Engineer: Our nanobody covers a mostly helical surface, part hydrophobic and part acidic, on an RNA polymerase sigma-70 region 4 domain-containing protein from Bacillota.

Target: MKTFSMIREDLKNIRYYYSRQKEMTNSARIVGESTILKTIEAYNAAICQASPKLYELYVCMYVENKTQEAAAEEFGYAREHITRLNKQLLRFLQNHLTA

Starting binder: EVQLVESGGGVVQPGGSLRLSCAASGFFLFLYIMYWYRQAAGIERELIASINYQGIIEYVDSVKGRFTISRDNSENTMYLQMNSLRAEDTGLYYCARLKTAELVPFGEVSPGYLYWGQGTLVTVSS

Computed backbone of the complex, before any changes:
Amino acid sequence: MKTFSMIREDLKNIRYYYSRQKEMTNSARIVGESTILKTIEAYNAAICQASPKLYELYVCMYVENKTQEAAAEEFGYAREHITRLNKQLLRFLQNHLTA
Amino acid sequence: EVQLVESGGGVVQPGGSLRLSCAASGFFLFLYIMYWYRQAAGIERELIASINYQGIIEYVDSVKGRFTISRDNSENTMYLQMNSLRAEDTGLYYCARLKTAELVPFGEVSPGYLYWGQGTLVTVSS
Repeated sequence: MKTFSMIREDLKNIRYYYSRQKEMTNSARIVGESTILKTIEAYNAAICQASPKLYELYVCMYVENKTQEAAAEEFGYAREHITRLNKQLLRFLQNHLTA
Repeated sequence: EVQLVESGGGVVQPGGSLRLSCAASGFFLFLYIMYWYRQAAGIERELIASINYQGIIEYVDSVKGRFTISRDNSENTMYLQMNSLRAEDTGLYYCARLKTAELVPFGEVSPGYLYWGQGTLVTVSS
């Protein structure tokens, strides 16, 4: 079972991958792309089981690279609510990511 | 940048089949609600099918049993298999993606909330 620290690192790498993809529309492959793509596939498989709110948060913050402040504004939530939802997302991922 | 490119349109006789493709770039297709719409001349675009992040598929009644939506995540492409085509199926076919990750009930999405492809023409004529 992954720790929150390991999941945060995966999410950081996923977010980086998506930011590079947006900026490099005709880009050559990113170094290590096959490894990150396997990670993304695992997280997408878990997210397919997520409640709508956790799905929306994942896409907003880690796929579309928005900040917690931007996500709070978009969803009409206080920033502390977004922090709480993100912790729920981490718990969900911890429980739904397989070995 | 979000881009959607439809292909596979053409001329076919009634009772025939076509498979449309919607190639997506700038996003992973399976993370968003994806739609097929069509537009006959002089008519507003008509929602015909959708697929969401969970793989749940909805169709309007006029195409149920004849059209099948599917997707291939490895190719980042959505498909519309159209069978038993009729003259009234003639029109421009568009794929669309919801602009946000917010989930919207089938049939309640406003066109202003969608990214659109350019369309592919389907003509069903004898």

Analyst: Structures and binding outcomes here are all computed, not measured. Numbering is sequential along each chain, without an antibody scheme. Every mutation is in the binder, and each variant is compared with the parent sequence, the best so far.

Engineer: With Phe28Ile and Tyr53Trp, does the binder become less sticky?

Analyst: Yes, it is predicted to be less sticky. In the parent, CDR1's Phe28 rests on target Tyr18 and Ile40. CDR2's Tyr53 lies against target Ile47, Cys48 and Tyr55 and hydrogen-bonds to Ala50's backbone. The variant cannot be placed reliably, and neither mutation can be singled out.

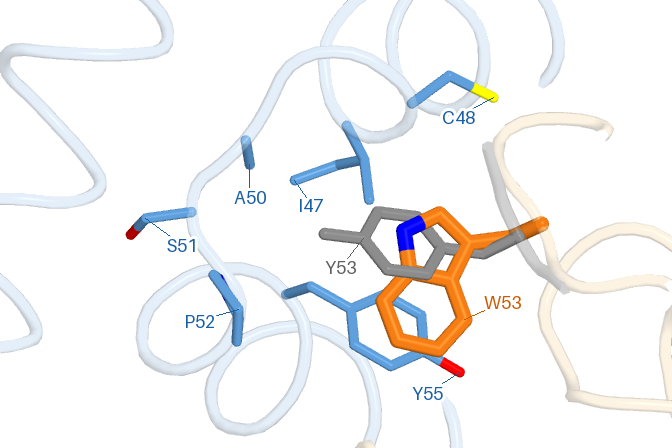
Tyr53Trp overlaid on the parent pose, old side chain gray and new orange, with target residues including Ile47, Cys48 and Tyr55 blue. In every panel, a dashed line is a polar contact in that particular model; the text follows the consensus of the predictions, so the two can differ.

Engineer: What's the likely effect of Leu31Ser?

Analyst: A large predicted loss. CDR1's Leu31 contacts target Asn44 and Val63, with a backbone hydrogen bond to Tyr55. The variant's placement is uncertain, but small, polar serine probably leaves that space underfilled.

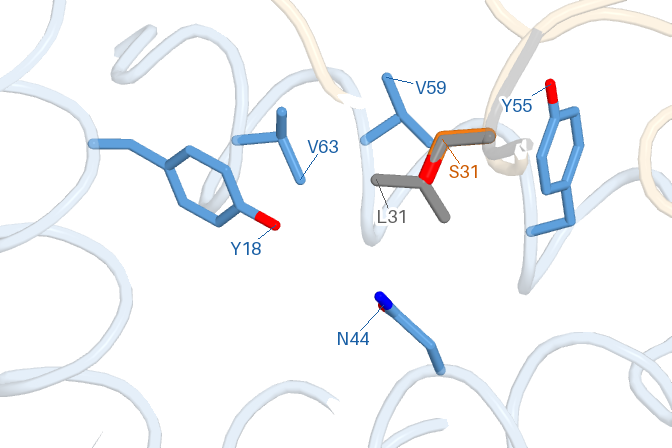
Leu31Ser overlaid on the parent pose, near target Asn44, Tyr55 and Val63.

Engineer: Do Tyr53Phe and Thr100Val strengthen binding?

Analyst: No, predicted binding gets much weaker, with no dependable pose. Phenylalanine lacks the hydroxyl that presumably bonds to target Ala50. That may matter, but CDR3's Thr100, which grazes target Glu74, changes too.

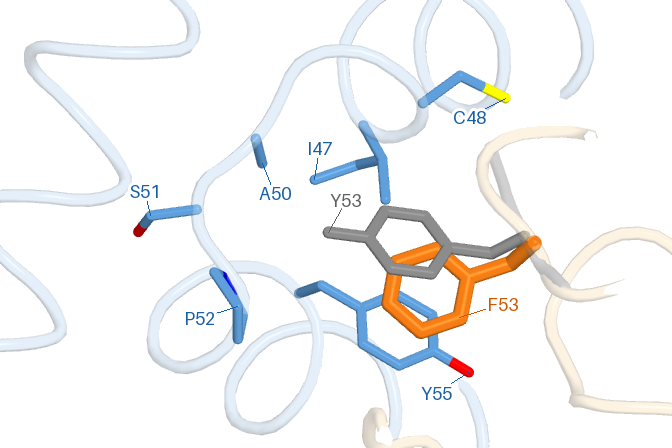
Tyr53Phe overlaid on the parent pose, near target Ala50 and Tyr55.

Engineer: Do Arg97Leu and Ala101Arg cost us anything?

Analyst: Yes, much predicted binding is lost. In CDR3, Arg97 skims target Glu64, while Ala101 sits against target Tyr55 and Val59. Arginine may overcrowd alanine's spot, though the new geometry is uncertain and either mutation could contribute.

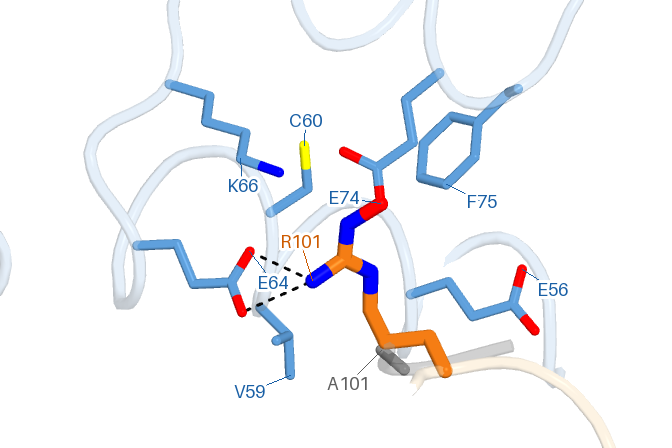
Ala101Arg near target Glu56, Val59 and Glu64.

Engineer: Briefly: Leu31Val with Gln54Trp, and binding?

Analyst: The pair impairs modelled binding. Valine shortens Leu31's reach toward target Asn44 and Val63, and tryptophan adds bulk where CDR2's Gln54 brushes target Cys48 and Ala50. Without a trustworthy pose, the cause stays open.

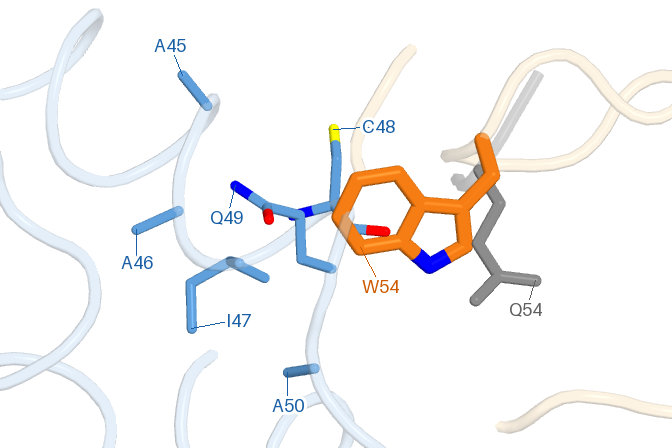
Gln54Trp overlaid on the parent pose, near target Cys48 and Ala50.

Engineer: In the model, do Phe28Ile and Leu103Asn tighten or loosen the complex?

Analyst: Neither; the modelled complex holds about as well, so the parent stays. Ile28 keeps target Tyr18 but loses Ile40. CDR3's Asn103 loses target Tyr55 but keeps Pro52 and the backbone hydrogen bond to Glu56. Both positions seem tolerant, which points toward Tyr53Trp in the earlier loss.

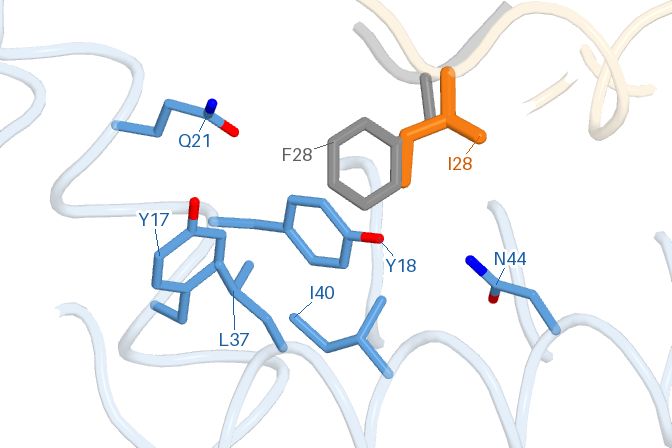
Phe28Ile near target Tyr18 and Ile40.

Engineer: With Glu102Lys, does the binder become less sticky?

Analyst: No, it is predicted to be stickier, and becomes the parent sequence. CDR3's Glu102 lightly touches target Glu56 and Phe75; lysine also brushes Glu74, and binder Leu103 now settles against target Glu56. Replacing negative charge with positive beside these acids plausibly helps.

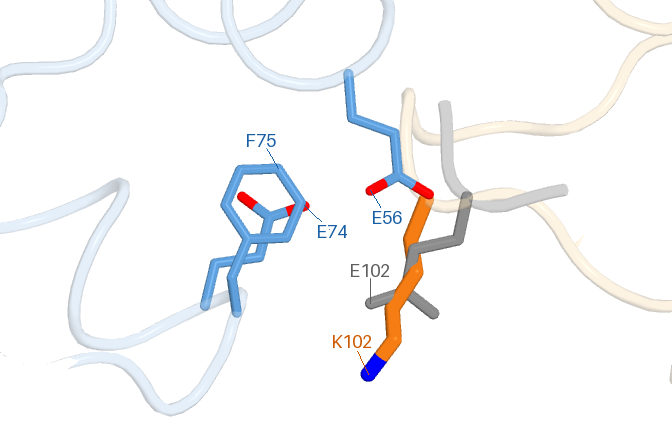
Glu102Lys near target Glu56, Glu74 and Phe75.

Engineer: What's the likely effect of Phe28Asn with Leu103Val?

Analyst: A predicted gain, and both carry forward. Val103 keeps leucine's contacts with target Pro52, Tyr55 and Glu56, including the backbone bond. Asn28 leaves target Tyr18 and Ile40 and only grazes Asn44, which binder Phe30 releases. These contacts don't explain the gain.

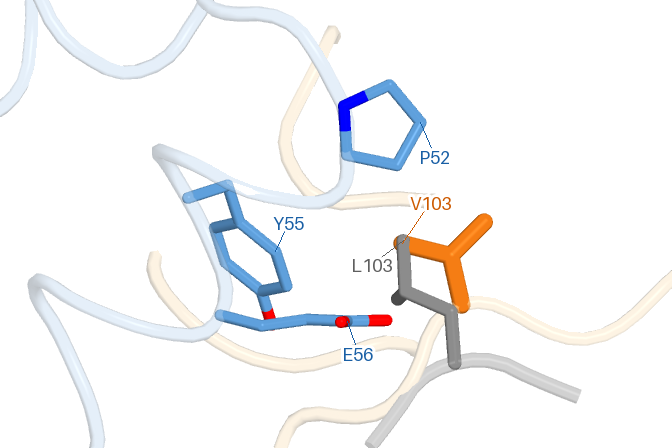
Leu103Val near target Pro52, Tyr55 and Glu56.

Engineer: Do Leu31Phe and Val103Leu strengthen binding?

Analyst: No, computed binding gets weaker. Phe31 gains target Tyr18, Tyr55, Tyr58 and Val59 as packing partners, but the pose shifts. Leu103 has no stable contact, binder Tyr53 loses its hydrogen bond, and binder Tyr32 and Ala101 lose packing.

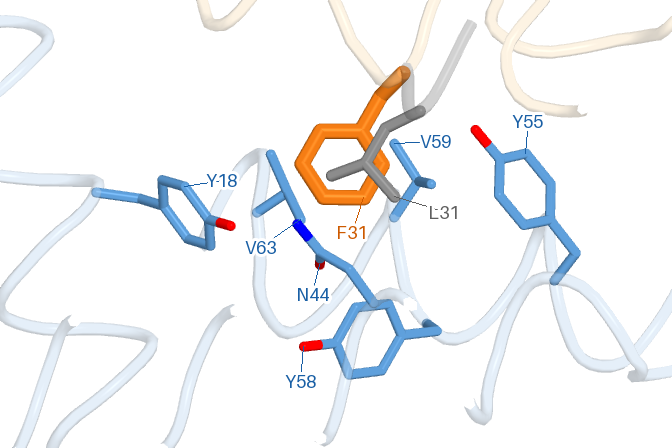
Leu31Phe near target Tyr18, Tyr58 and Val59.

Engineer: Does Leu31Phe alone cost us anything?

Analyst: Yes, predicted binding drops. The ring keeps leucine's contacts and adds those same partners, but binder Tyr32 lets go of target Val59, and binder Ala101 of target Tyr55. It apparently gains room at its neighbours' expense.

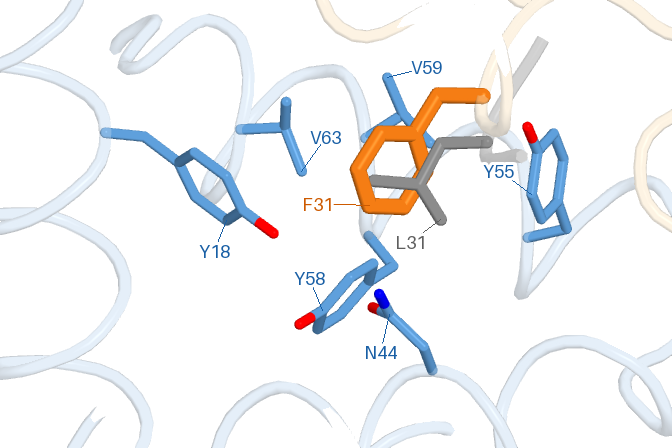
Leu31Phe near target Asn44, Tyr55 and Val59.

Engineer: Briefly: Phe30Gln with Leu31Phe, and binding?

Analyst: They sharply impair modelled binding. CDR1's Phe30 has no lasting contact in the parent, and Gln30 merely skims target Asn44 and Tyr55. Binder Tyr32 and Ala101 suffer the same losses, and Val103 also leaves target Tyr55, although binder Asn28 gains a hydrogen bond to target Gln21.

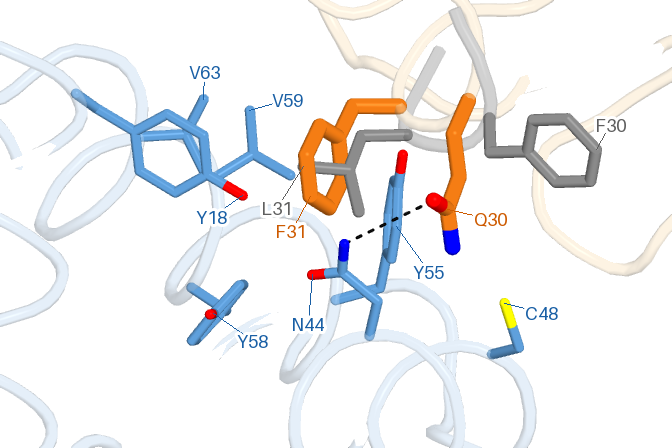
Leu31Phe and Phe30Gln near target Asn44, Cys48 and Tyr55.

Engineer: In the model, does Tyr53Ile tighten or loosen the complex?

Analyst: It loosens the modelled complex greatly. Isoleucine retains target Cys48 and Tyr55 but loses Ile47 and the bond to Ala50. Hydrophobicity alone seems insufficient here.

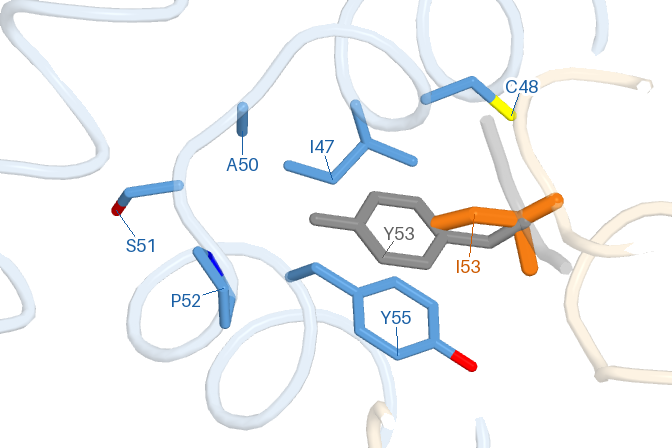
Tyr53Ile near target Ile47, Cys48 and Ala50.

Engineer: With Tyr53Asn, does the binder become less sticky?

Analyst: Yes, far less sticky in the prediction. Of tyrosine's partners, only target Tyr55 remains. Asparagine can hydrogen-bond, but is probably too short to reach target Ala50.

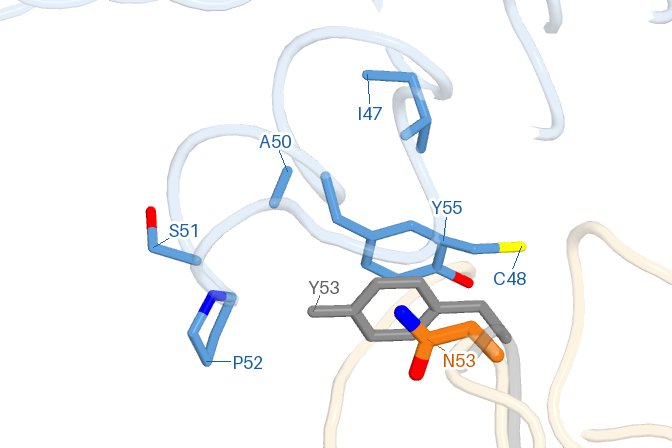
Tyr53Asn near target Ala50 and Tyr55.

Engineer: What's the likely effect of Asn28Tyr with Leu31Phe?

Analyst: A predicted loss. Tyr28 trades a light touch on target Asn44 for packing against Tyr18 and Gln21. Yet Phe31 again spreads onto target Val59, and binder Tyr32 and Ala101 again lose packing. The added contacts seem not to compensate.

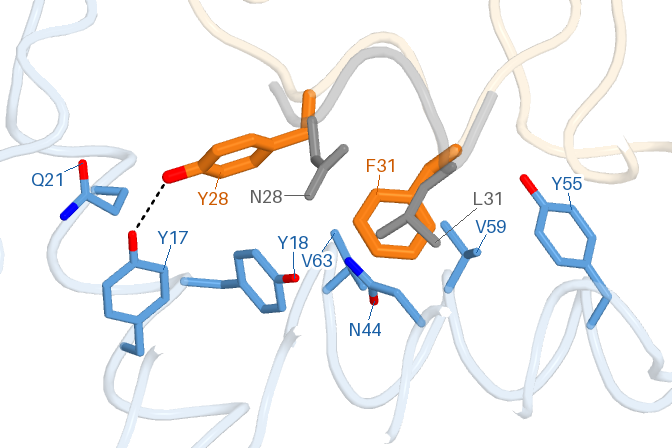
Leu31Phe and Asn28Tyr near target Tyr18, Gln21 and Val59.

Engineer: Does Arg97Asn strengthen binding?

Analyst: No, predicted binding gets weaker. Arginine's glancing contact with target Glu64 disappears. Its positive charge may attract that acid even without close packing.

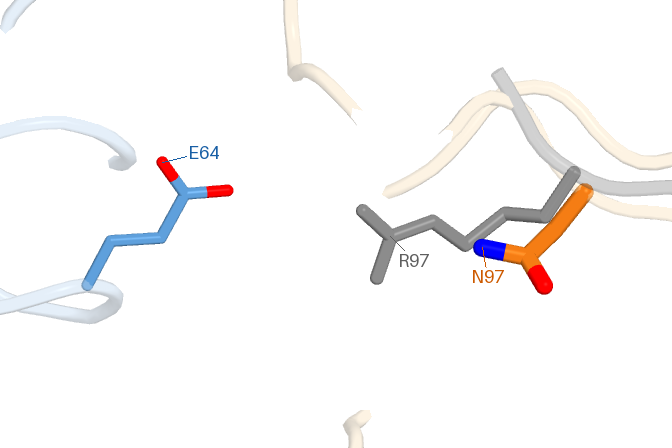
Arg97Asn near target Glu64.

Engineer: Do Asn28Phe and Phe30Gln cost us anything?

Analyst: No, predicted binding improves, and this becomes the parent sequence. Phe28 regains target Tyr18 and Ile40, and Gln30 lies against target Asn44 and Cys48, though binder Leu31 loses target Val63. Neither mutation earns sole credit. Gln30 deepens the loss alongside Phe31, so its value probably depends on its neighbours.

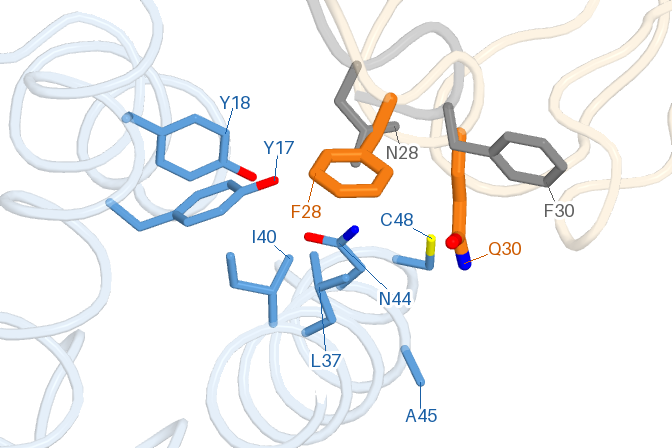
Asn28Phe and Phe30Gln near target Tyr18, Ile40, Asn44 and Cys48.

Engineer: Briefly: Phe28Tyr and binding?

Analyst: No real predicted effect, so the parent stays. Either ring rests on target Tyr18 and Ile40, and the hydroxyl adds no evident contact.

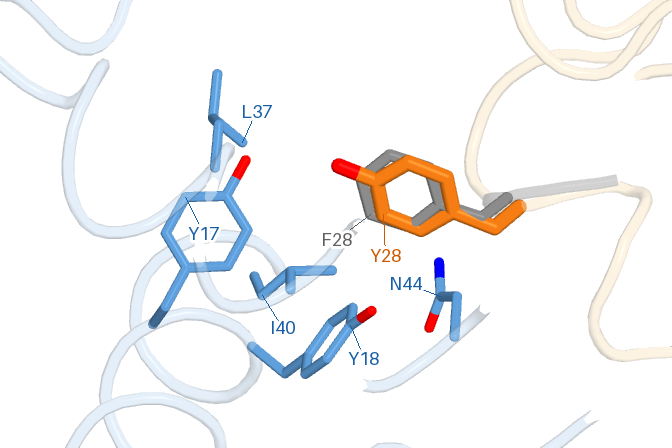
Phe28Tyr near target Tyr18 and Ile40.

Engineer: Which design comes out best?

Analyst: The one carrying Phe30Gln, Glu102Lys and Leu103Val. It is predicted to bind far better than the start, with moderate confidence in its interface.

Final binder: EVQLVESGGGVVQPGGSLRLSCAASGFFLQLYIMYWYRQAAGIERELIASINYQGIIEYVDSVKGRFTISRDNSENTMYLQMNSLRAEDTGLYYCARLKTAKVVPFGEVSPGYLYWGQGTLVTVSS

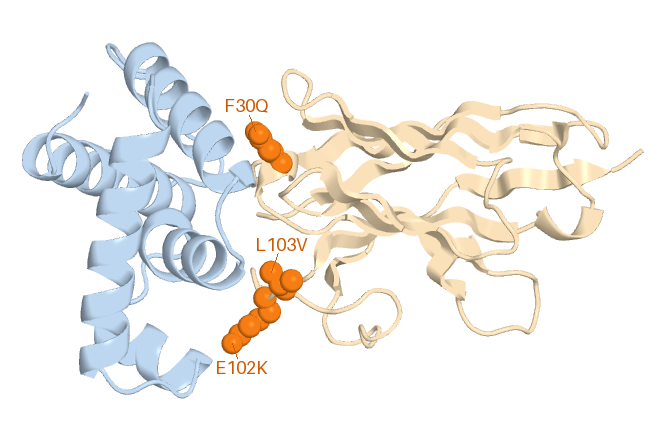
The final complex, target pale blue and binder pale orange, with Phe30Gln, Glu102Lys and Leu103Val as orange spheres.

Engineer: What does this target want from a binder?

Analyst: The predictions favor a close fit around target Tyr55. Binder Tyr53 supplies a ring and a hydrogen bond to target Ala50, Leu31 supplies moderate hydrophobic bulk, and Ala101 is probably best kept small. Binder Tyr32, never varied, meets target Val59 and Glu64, while Val103 holds a backbone bond to target Glu56.

They also favor positive charge at binder positions 97 and 102, near the target's glutamates. Position 28 is more forgiving, with either phenylalanine or tyrosine working alongside Gln30. They argue against replacing Tyr53, putting serine or phenylalanine at 31, and removing Arg97's charge.